# Sequence changes in a minibinder against ribonuclease VapC3

Target, ribonuclease VapC3: MNCVVDASVAAKWFFEEEHTDEALLLLDIGNELHTPDLLLIEFDSILCKRIRREEISEEEGEVIRDAIRSVPVQSHPSGDLLDAAFYLANRTRRSIYDCIYLALAMLLDGRMVTADRRFYDGVQGGLAEKCLLWVGDLV

Starting binder: SLQDHLEEAMEFVRKHKVKPTKQQLKALVAIFKRGAELAGFEVTEEDLEEAYEKLKKISDEQQ

The predicted pose of the binder on its target:
């Protein structure tokens, strides 16, 4: 299955949180993993916040930063997704950032996996409903 | 070879000065498994246990 991974789900690989074990299932060989290159920017933002809050050291941040770059995943230029993302943002009332991930999932006829319940629920009943998987439903 | 993929993971741990957490070691083992399987190698549960223990040993020795 073509799976689009966002930074919040990828963070669960490296931090013990709710649904970490489910998120790790995305790494199984049966999944073709995809991200927009925006993921690296968002992941750095997550790491910087945790460092500022003293939840991890800068040195631990560097380990995790290098580890995410080692994951076998297909990265897509976010600029190539912008036209579709702009259309989706104006139709779904979701941010352009969320819609870059949705646009990639639609392009691939695949699924974005999300750990954001509000985002997941907000898309149900709309044009992007079939493009989302809740991380907790992975088996 | 499967050993070559394991050596890459081991070198990753050696590269960094800070000890990975248990969760980070689990993630590194999962990354190793994915990389090896994409390359066509079979990875057994015994291979995963060996990988985890080897990465942990390197991590512990760098204190």
């Amino acid at each position: 299955m073509n799976c689009v991974v966002d930074a919040s789900v990828a963070a669960k690989w490296f931090f013990e949180e709710e649904h970490t074990d489910e998120a790790l299932l995305l790494l199984d060989i049966g999944n073709e993993l995809h991200t927009p290159d925006l993921l690296l920017i968002e992941f750095d933002s997550i790491l910087c916040k945790r460092i500022r809050r003293e939840e991890i050291s800068e040195e631990e941040g560097e380990v995790i930063r290098d580890a995410i770059r080692s994951v076998p995943v297909q990265s897509h230029p976010s600029g190539d997704l912008l036209d579709a993302a702009f259309y989706l943002a104006n139709r779904t009332r979701r941010s352009i950032y969320d819609c870059i991930y949705l646009a990639l999932a639609m392009l691939l006829d695949g699924r974005m996996v999300t750990a954001d319940r509000r985002f997941y629920d907000g898309v149900q009943g709309g044009l992007a409903e079939k493009c989302l998987l809740w991380v907790g439903d992975l088996v | 070879s499967l050993q070559d993929h394991l050596e890459e993971a081991m070198e990753f741990v050696r590269k960094h000065k800070v000890k990975p957490t248990k969760q980070q070691l689990k993630a590194l083992v999962a990354i190793f498994k994915r990389g090896a399987e994409l390359a066509g190698f079979e990875v057994t549960e015994e291979d995963l246990e060996e990988a985890y223990e080897k990465l942990k040993k390197i991590s512990d020795e760098q204190q």

All structures and all effects of sequence changes were inferred from computational predictions, not measured.

Round 1. Phe12Ala + Ile31Val shortened two hydrophobic binder residues. Phe12, in helix 1, had rested on target Val63, Asp66 and Ala67, and Ile31, in helix 2, on target Phe14 and Val71. As a result, predicted affinity decreased, and the starting design remained the parent, the best design so far. Ala12 made no lasting contact and Val31 reached only Val71, suggesting that less nonpolar surface was buried.

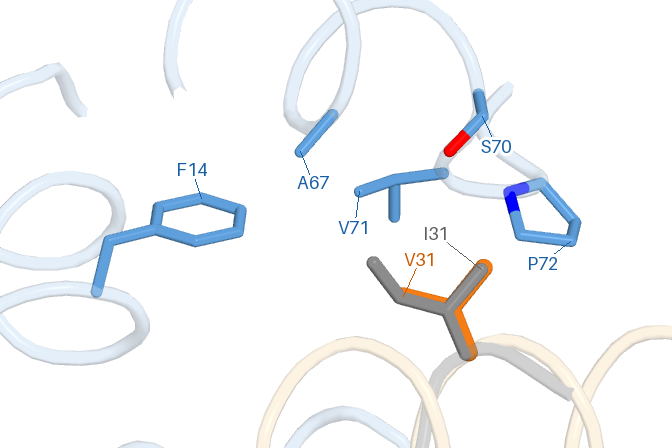
Ile31Val near target Phe14 and Val71, with the old side chain gray, the new one orange and target residues blue. Throughout, dashed lines are the polar contacts of just the one model drawn; the text counts only contacts that most of the models share.

Round 2. His5Ile + Arg34Lys altered both binder helices. His5 had no stable contact, whereas Arg34 had hydrogen-bonded to the target backbone at Leu27, Asp28, Asn31 and Pro72. With these changes introduced, computed affinity fell, and the parent was kept. Lys34 preserved arginine's packing but bonded only to Asp28 and Asn31. Its single amine probably could not bridge as many carbonyls as a guanidinium group, although His5Ile may have contributed.

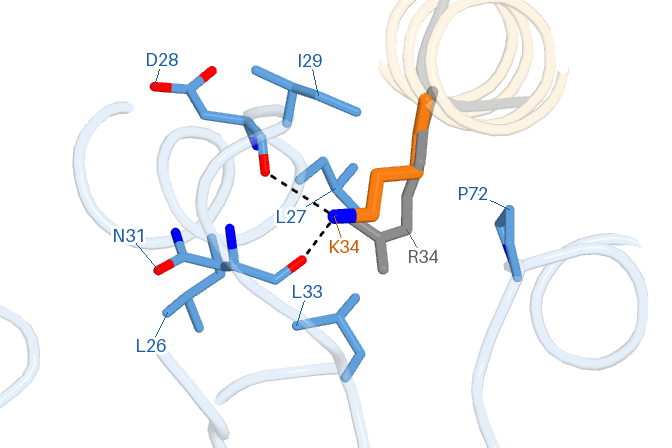
Arg34Lys with target Leu27, Asp28, Asn31 and Pro72.

Round 3. Gln24Arg + Arg34Trp replaced the same arginine and a helix 2 glutamine that had hydrogen-bonded to target Glu60 and touched Ile64. The pair was predicted to leave the binder holding far less tightly and was discarded. No reliable pose emerged, so the new contacts were unknown, but tryptophan was unlikely to reproduce arginine's backbone bonds.

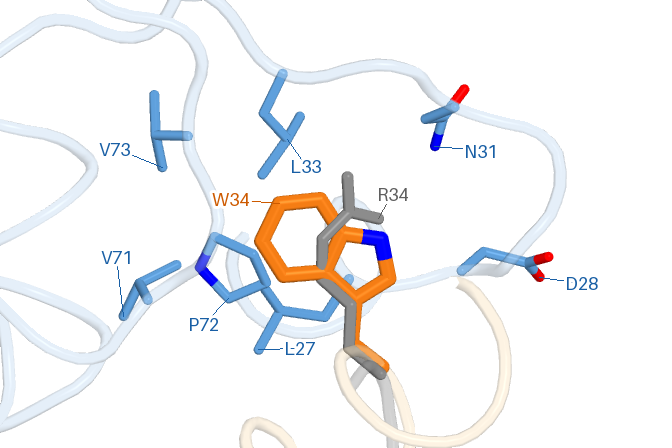
Arg34Trp with target Leu27, Leu33 and Pro72.

Round 4. The changes were Val18Tyr + Lys26Tyr. Val18, in the binder's loop, had touched target Glu59, and Lys26, in helix 2, had formed a salt bridge with target Asp21. The modelled hold became tighter, and this design became the parent. Tyr18 extended across target Glu59, Glu60 and Val63 and hydrogen-bonded to Glu60, while Tyr26 had no persistent partner. The broader loop contact may have helped, but the two changes were not separated.

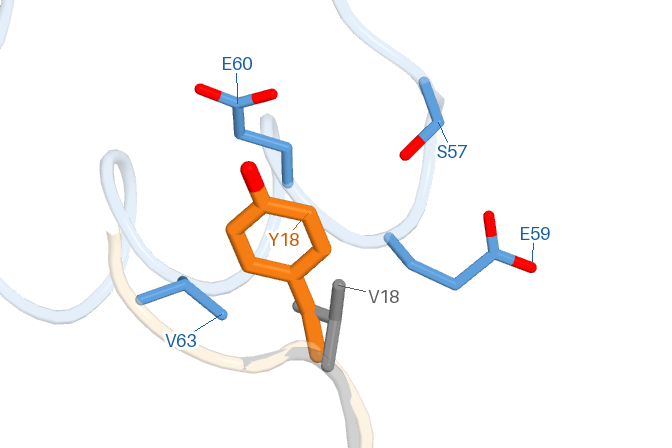
Val18Tyr with target Glu59, Glu60 and Val63.

Round 5. Phe12Arg + Arg34Glu put a charge in place of the ring lying on the target's Val63–Ala67 helical stretch and reversed the charge of the backbone-binding arginine. The result was predicted to be a far poorer binder than the parent and was dropped. It could not be placed on the target with confidence. Glutamate cannot donate hydrogen bonds to carbonyls and may also have been repelled by target Asp28.

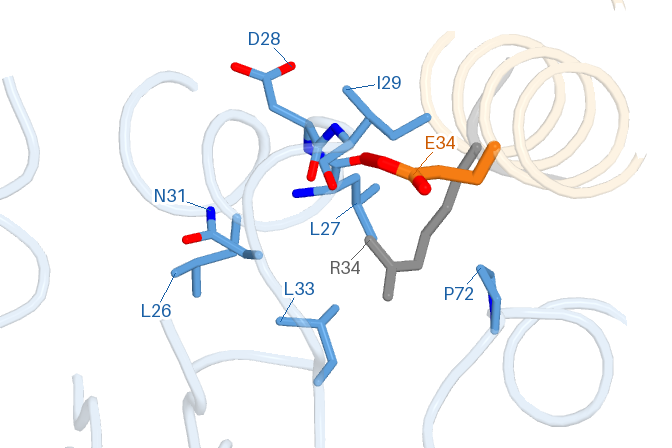
Arg34Glu with target Leu27, Asp28 and Asn31.

Round 6. Lys15His + Tyr18Ile exchanged a helix 1 lysine, salt-bridged to target Asp66, and the loop tyrosine bonded to target Glu60. In consequence, expected affinity decreased sharply, and the parent stood. His15 lost contact with the target, and Ile18 kept the tyrosine's packing partners without its hydrogen bond. Histidine, shorter than lysine and mostly neutral, plausibly suited Asp66 poorly, though either change could have been responsible.

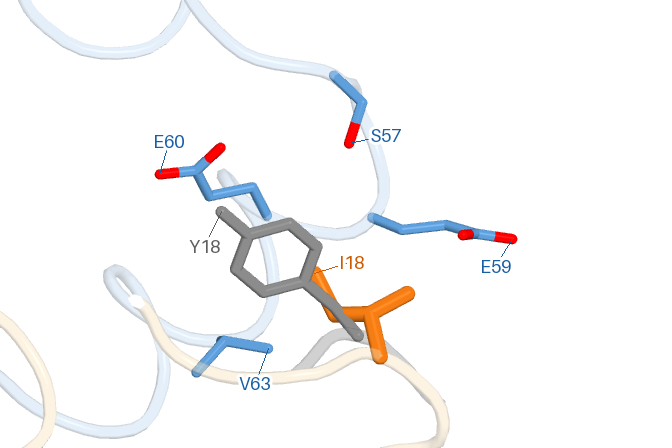
Tyr18Ile with target Glu59, Glu60 and Val63.

Round 7. Tyr18Asn + Ala30Tyr shrank the loop residue spanning target Glu59, Glu60 and Val63 and enlarged a helix 2 alanine that had grazed target Leu27. With both introduced, predicted affinity fell steeply, and neither was retained. Asn18 touched only Glu59, and Tyr30 met target Leu24. Reduced loop packing or excess bulk at position 30 could have accounted for the loss.

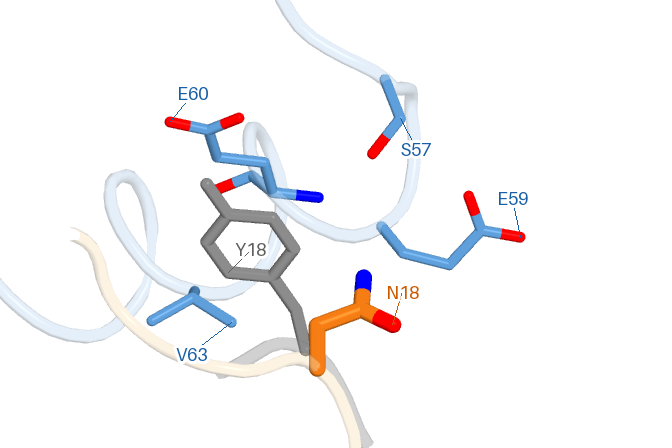
Tyr18Asn with target Glu59, Glu60 and Val63.

Round 8. Tyr18Val + Gln24Ile restored the original loop valine and replaced a glutamine that, in the parent, lay against target Phe14 and Ile64. Both outgoing residues had hydrogen-bonded to target Glu60. By prediction, the pair left the binder attached more tightly, giving a new parent that still carried Tyr26. Val18 touched only target Glu59, and Ile24 only Ile64. Fewer contacts did not readily explain a gain, although pairing two isoleucines may have been more favorable than burying a polar amide.

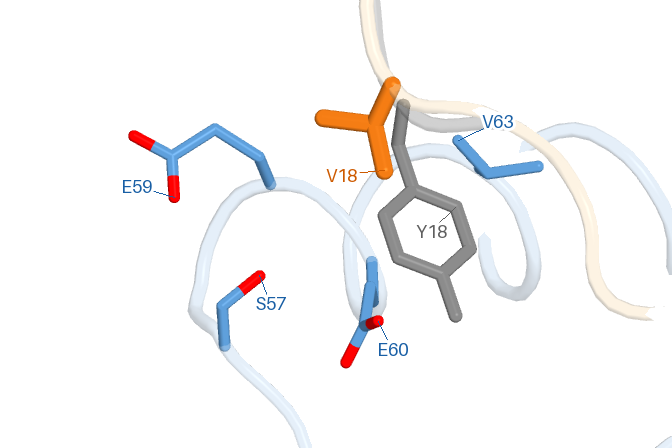
Tyr18Val with target Glu59, Glu60 and Val63.

Round 9. The changes were Phe12Glu + Leu38Phe. Phe12 had covered target Val63, Asp66 and Ala67, and Leu38, in helix 2, target Ile29 and Pro72. The computed hold was much looser, and the parent was retained. Phe38 kept leucine's partners and binder Lys15 gained packing against Asp66, but Glu12 sat close to that same aspartate. Charge repulsion and loss of the ring were the likely causes.

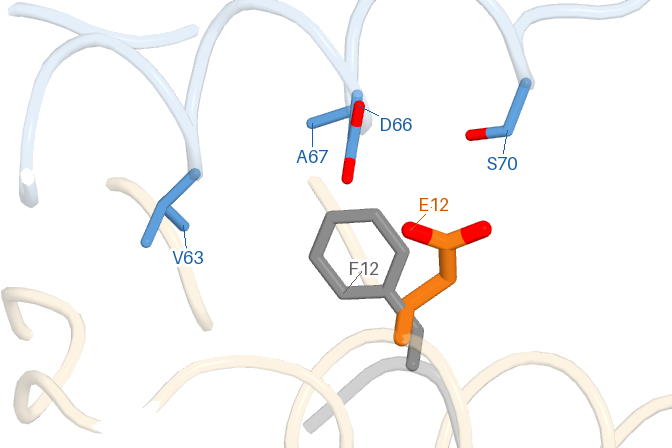
Phe12Glu with target Val63, Asp66 and Ala67.

Round 10. His16Lys + Gln23Val changed a loop histidine that had touched target Val63 and hydrogen-bonded to Asp66. Gln23, in helix 2, had bonded to the backbone of target Trp13 while lying along Phe14, Phe15 and Glu16. The variant was modelled as a much poorer binder than the parent and was set aside. Lys16 kept Val63 and formed a salt bridge with Asp66, while Val23 kept glutamine's packing partners. The missing Trp13 bond, which a valine side chain cannot make, was a plausible cause.

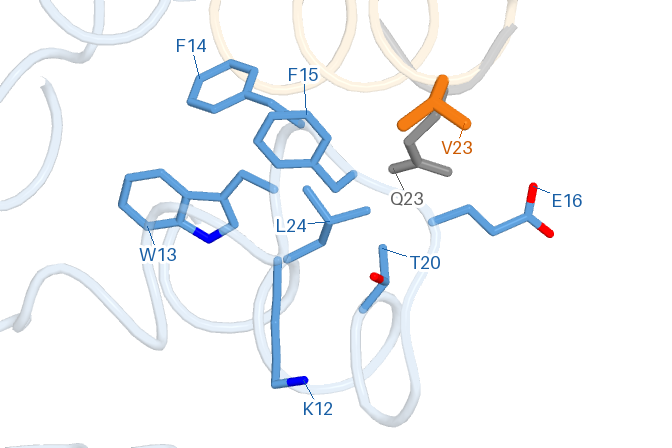
Gln23Val with target Trp13, Phe14, Phe15 and Glu16.

Round 11. Gln23Phe alone replaced the glutamine bonded to target Trp13. As a result, predicted affinity decreased greatly, and the parent was unchanged. Phe23 contacted only target Glu16, and a new contact between binder Ile31 and target Ser70 did not compensate. This isolated change suggested that the site favored a slender hydrogen-bonding side chain over a bulky ring.

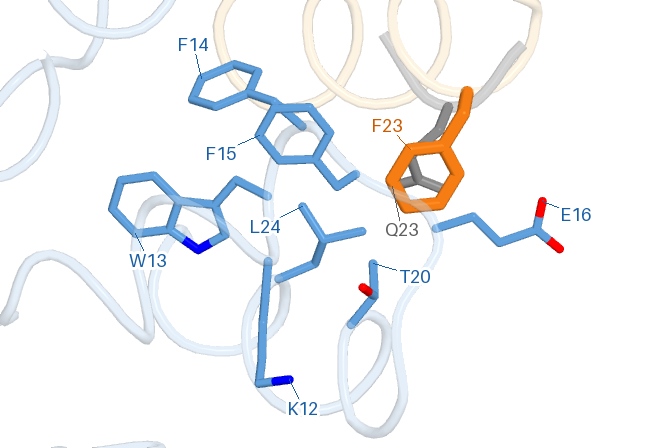
Gln23Phe with target Trp13, Phe14, Phe15 and Glu16.

Round 12. Gly35Lys added a side chain to helix 2 where glycine had only brushed target Pro72. With it introduced, computed affinity rose, and the variant became the parent. Lys35 lay against target Ser70 and Pro72 and hydrogen-bonded to the Ser70 backbone. Its aliphatic stem probably filled unused space while its amine reached a free carbonyl, and replacing glycine may also have steadied the helix.

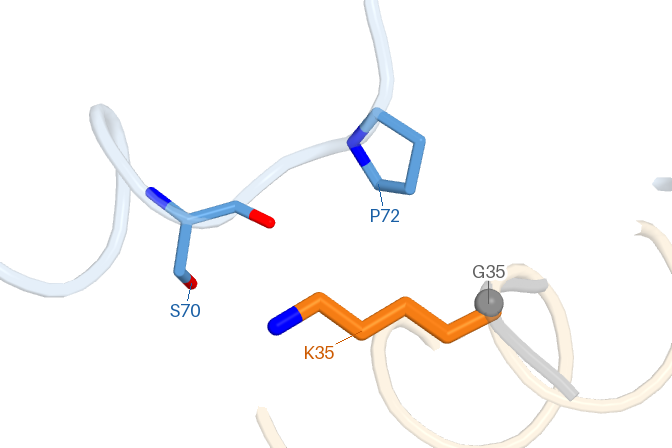
Gly35Lys with target Ser70 and Pro72.

Round 13. Val18Arg placed a positive charge at the loop position touching target Glu59. It was predicted to leave the binder bound less tightly and was not adopted. Arg18 contacted target Glu59 and Glu60 and formed a salt bridge with the latter, so the contacts did not explain the loss.

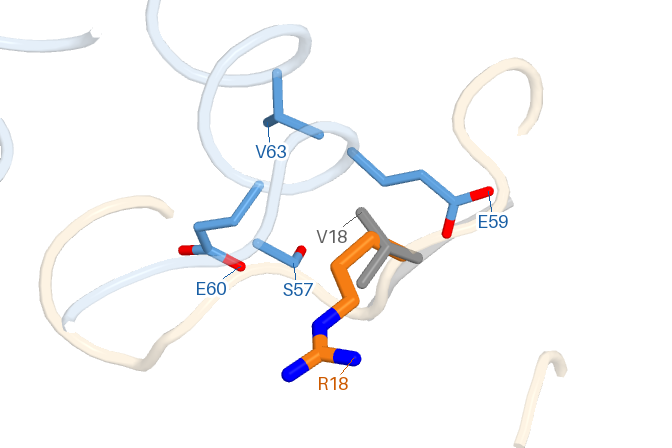
Val18Arg with target Glu59 and Glu60.

Round 14. The change was Pro20Lys, at a binder loop position without a regular target contact. The modelled hold was neither appreciably tighter nor looser, and the parent kept its proline. Lys20 reached target Val63, a contact that apparently added little.

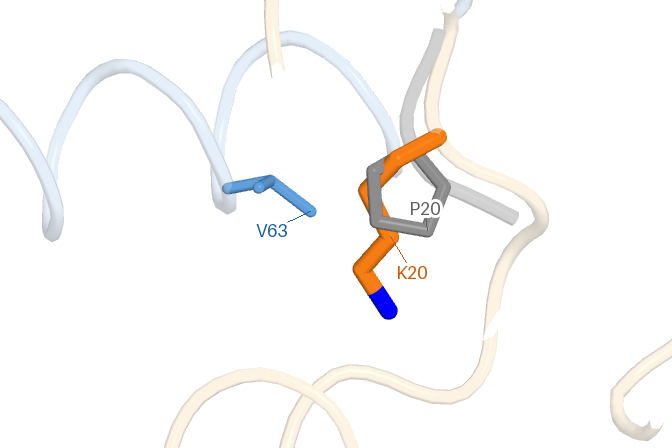
Pro20Lys with target Val63.

Round 15. Thr21Ser + Gln23Tyr altered a loop threonine that had skimmed target Glu60 and the glutamine bonded to target Trp13. The design was computed to be a poorer binder than the parent and was not carried forward. Ser21 had no sustained contact, and Tyr23 touched and hydrogen-bonded to target Glu16 alone. That bond seemingly could not replace the contacts with target Trp13, Phe14 and Phe15.

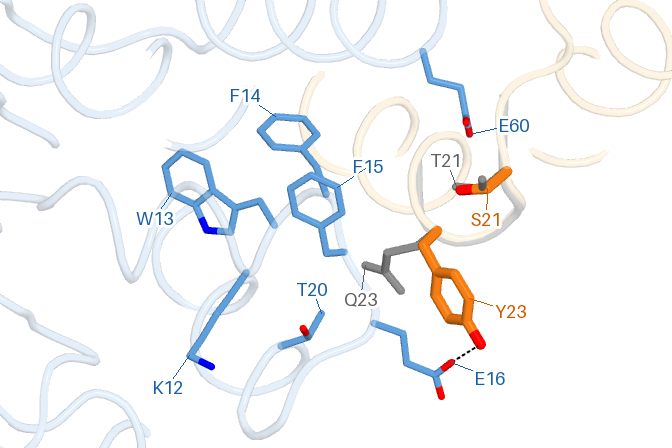
Thr21Ser + Gln23Tyr with target Trp13, Glu16 and Glu60.

Round 16. Phe12His + Gln23Ser substituted the ring on target Val63, Asp66 and Ala67 and the glutamine along target Trp13 to Glu16. As a result, expected affinity decreased markedly, and the parent stayed. His12 traded packing against Val63 for a bond to its backbone, Ser23 bonded only to Glu16, and binder His16 shifted its packing from target Asp66 to Glu62. The new polar contacts probably did not repay the lost packing and Trp13 bond.

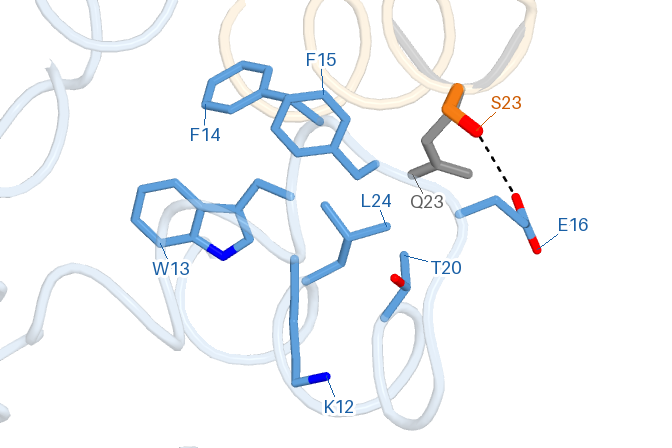
Gln23Ser with target Trp13, Phe14, Phe15 and Glu16.

Round 17. Thr21Tyr + Ile31Asn enlarged the loop residue near target Glu60 and made the residue on target Phe14 and Val71 polar. With the pair introduced, predicted affinity fell far below that of the parent, which was kept. The binder adopted a different pose, with Tyr21 on target Leu24 and Leu27, and Asn31 on target Val63 and hydrogen-bonded to Asp66. Losing a hydrophobic anchor may have unseated it, although the added tyrosine could also have done so.

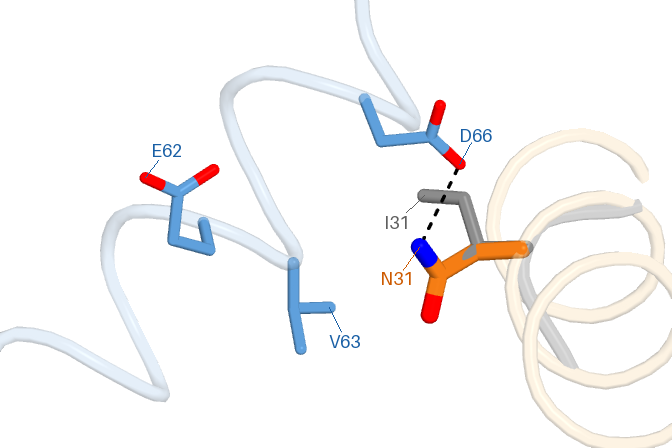
Ile31Asn with target Glu62, Val63 and Asp66, the old binder superimposed on the new pose.

The best design was that of round 12, carrying Gln24Ile + Lys26Tyr + Gly35Lys. It was predicted to bind far more tightly than the starting design, through a confidently modelled interface.

Final binder: SLQDHLEEAMEFVRKHKVKPTKQILYALVAIFKRKAELAGFEVTEEDLEEAYEKLKKISDEQQ

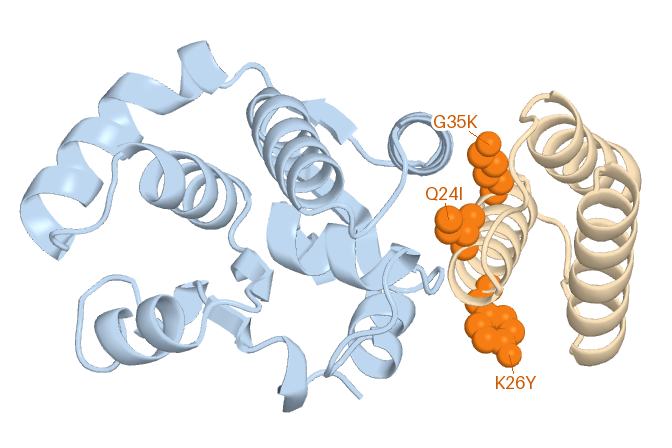
The final complex, with the target pale blue, the binder pale orange and side chains differing from the start as orange spheres.

Overall, the predictions favored hydrophobic packing combined with hydrogen bonds to the target's backbone. The packing came from binder Phe12 on target Val63 and Ala67, binder Ile24 on target Ile64, and binder Ile31 on target Phe14 and Val71, although these positions were only changed in pairs. The backbone bonds came from long donors, binder Gln23, Arg34 and Lys35, which respectively reached target Trp13, the Leu27–Asn31 stretch with Pro72, and Ser70. Single changes directly supported Gln23 and Lys35. Binder Lys15 and His16 supplied polar partners for target Asp66, valine sufficed at binder position 18, and the role of binder Tyr26 remained unresolved.

The predictions disfavored binders with small, polar or charged residues at position 12, smaller or polar residues at 31, or any replacement tried for Gln23 or Arg34. They also disfavored arginine at 18, indicating that an added salt bridge to this acidic surface was not in itself a gain.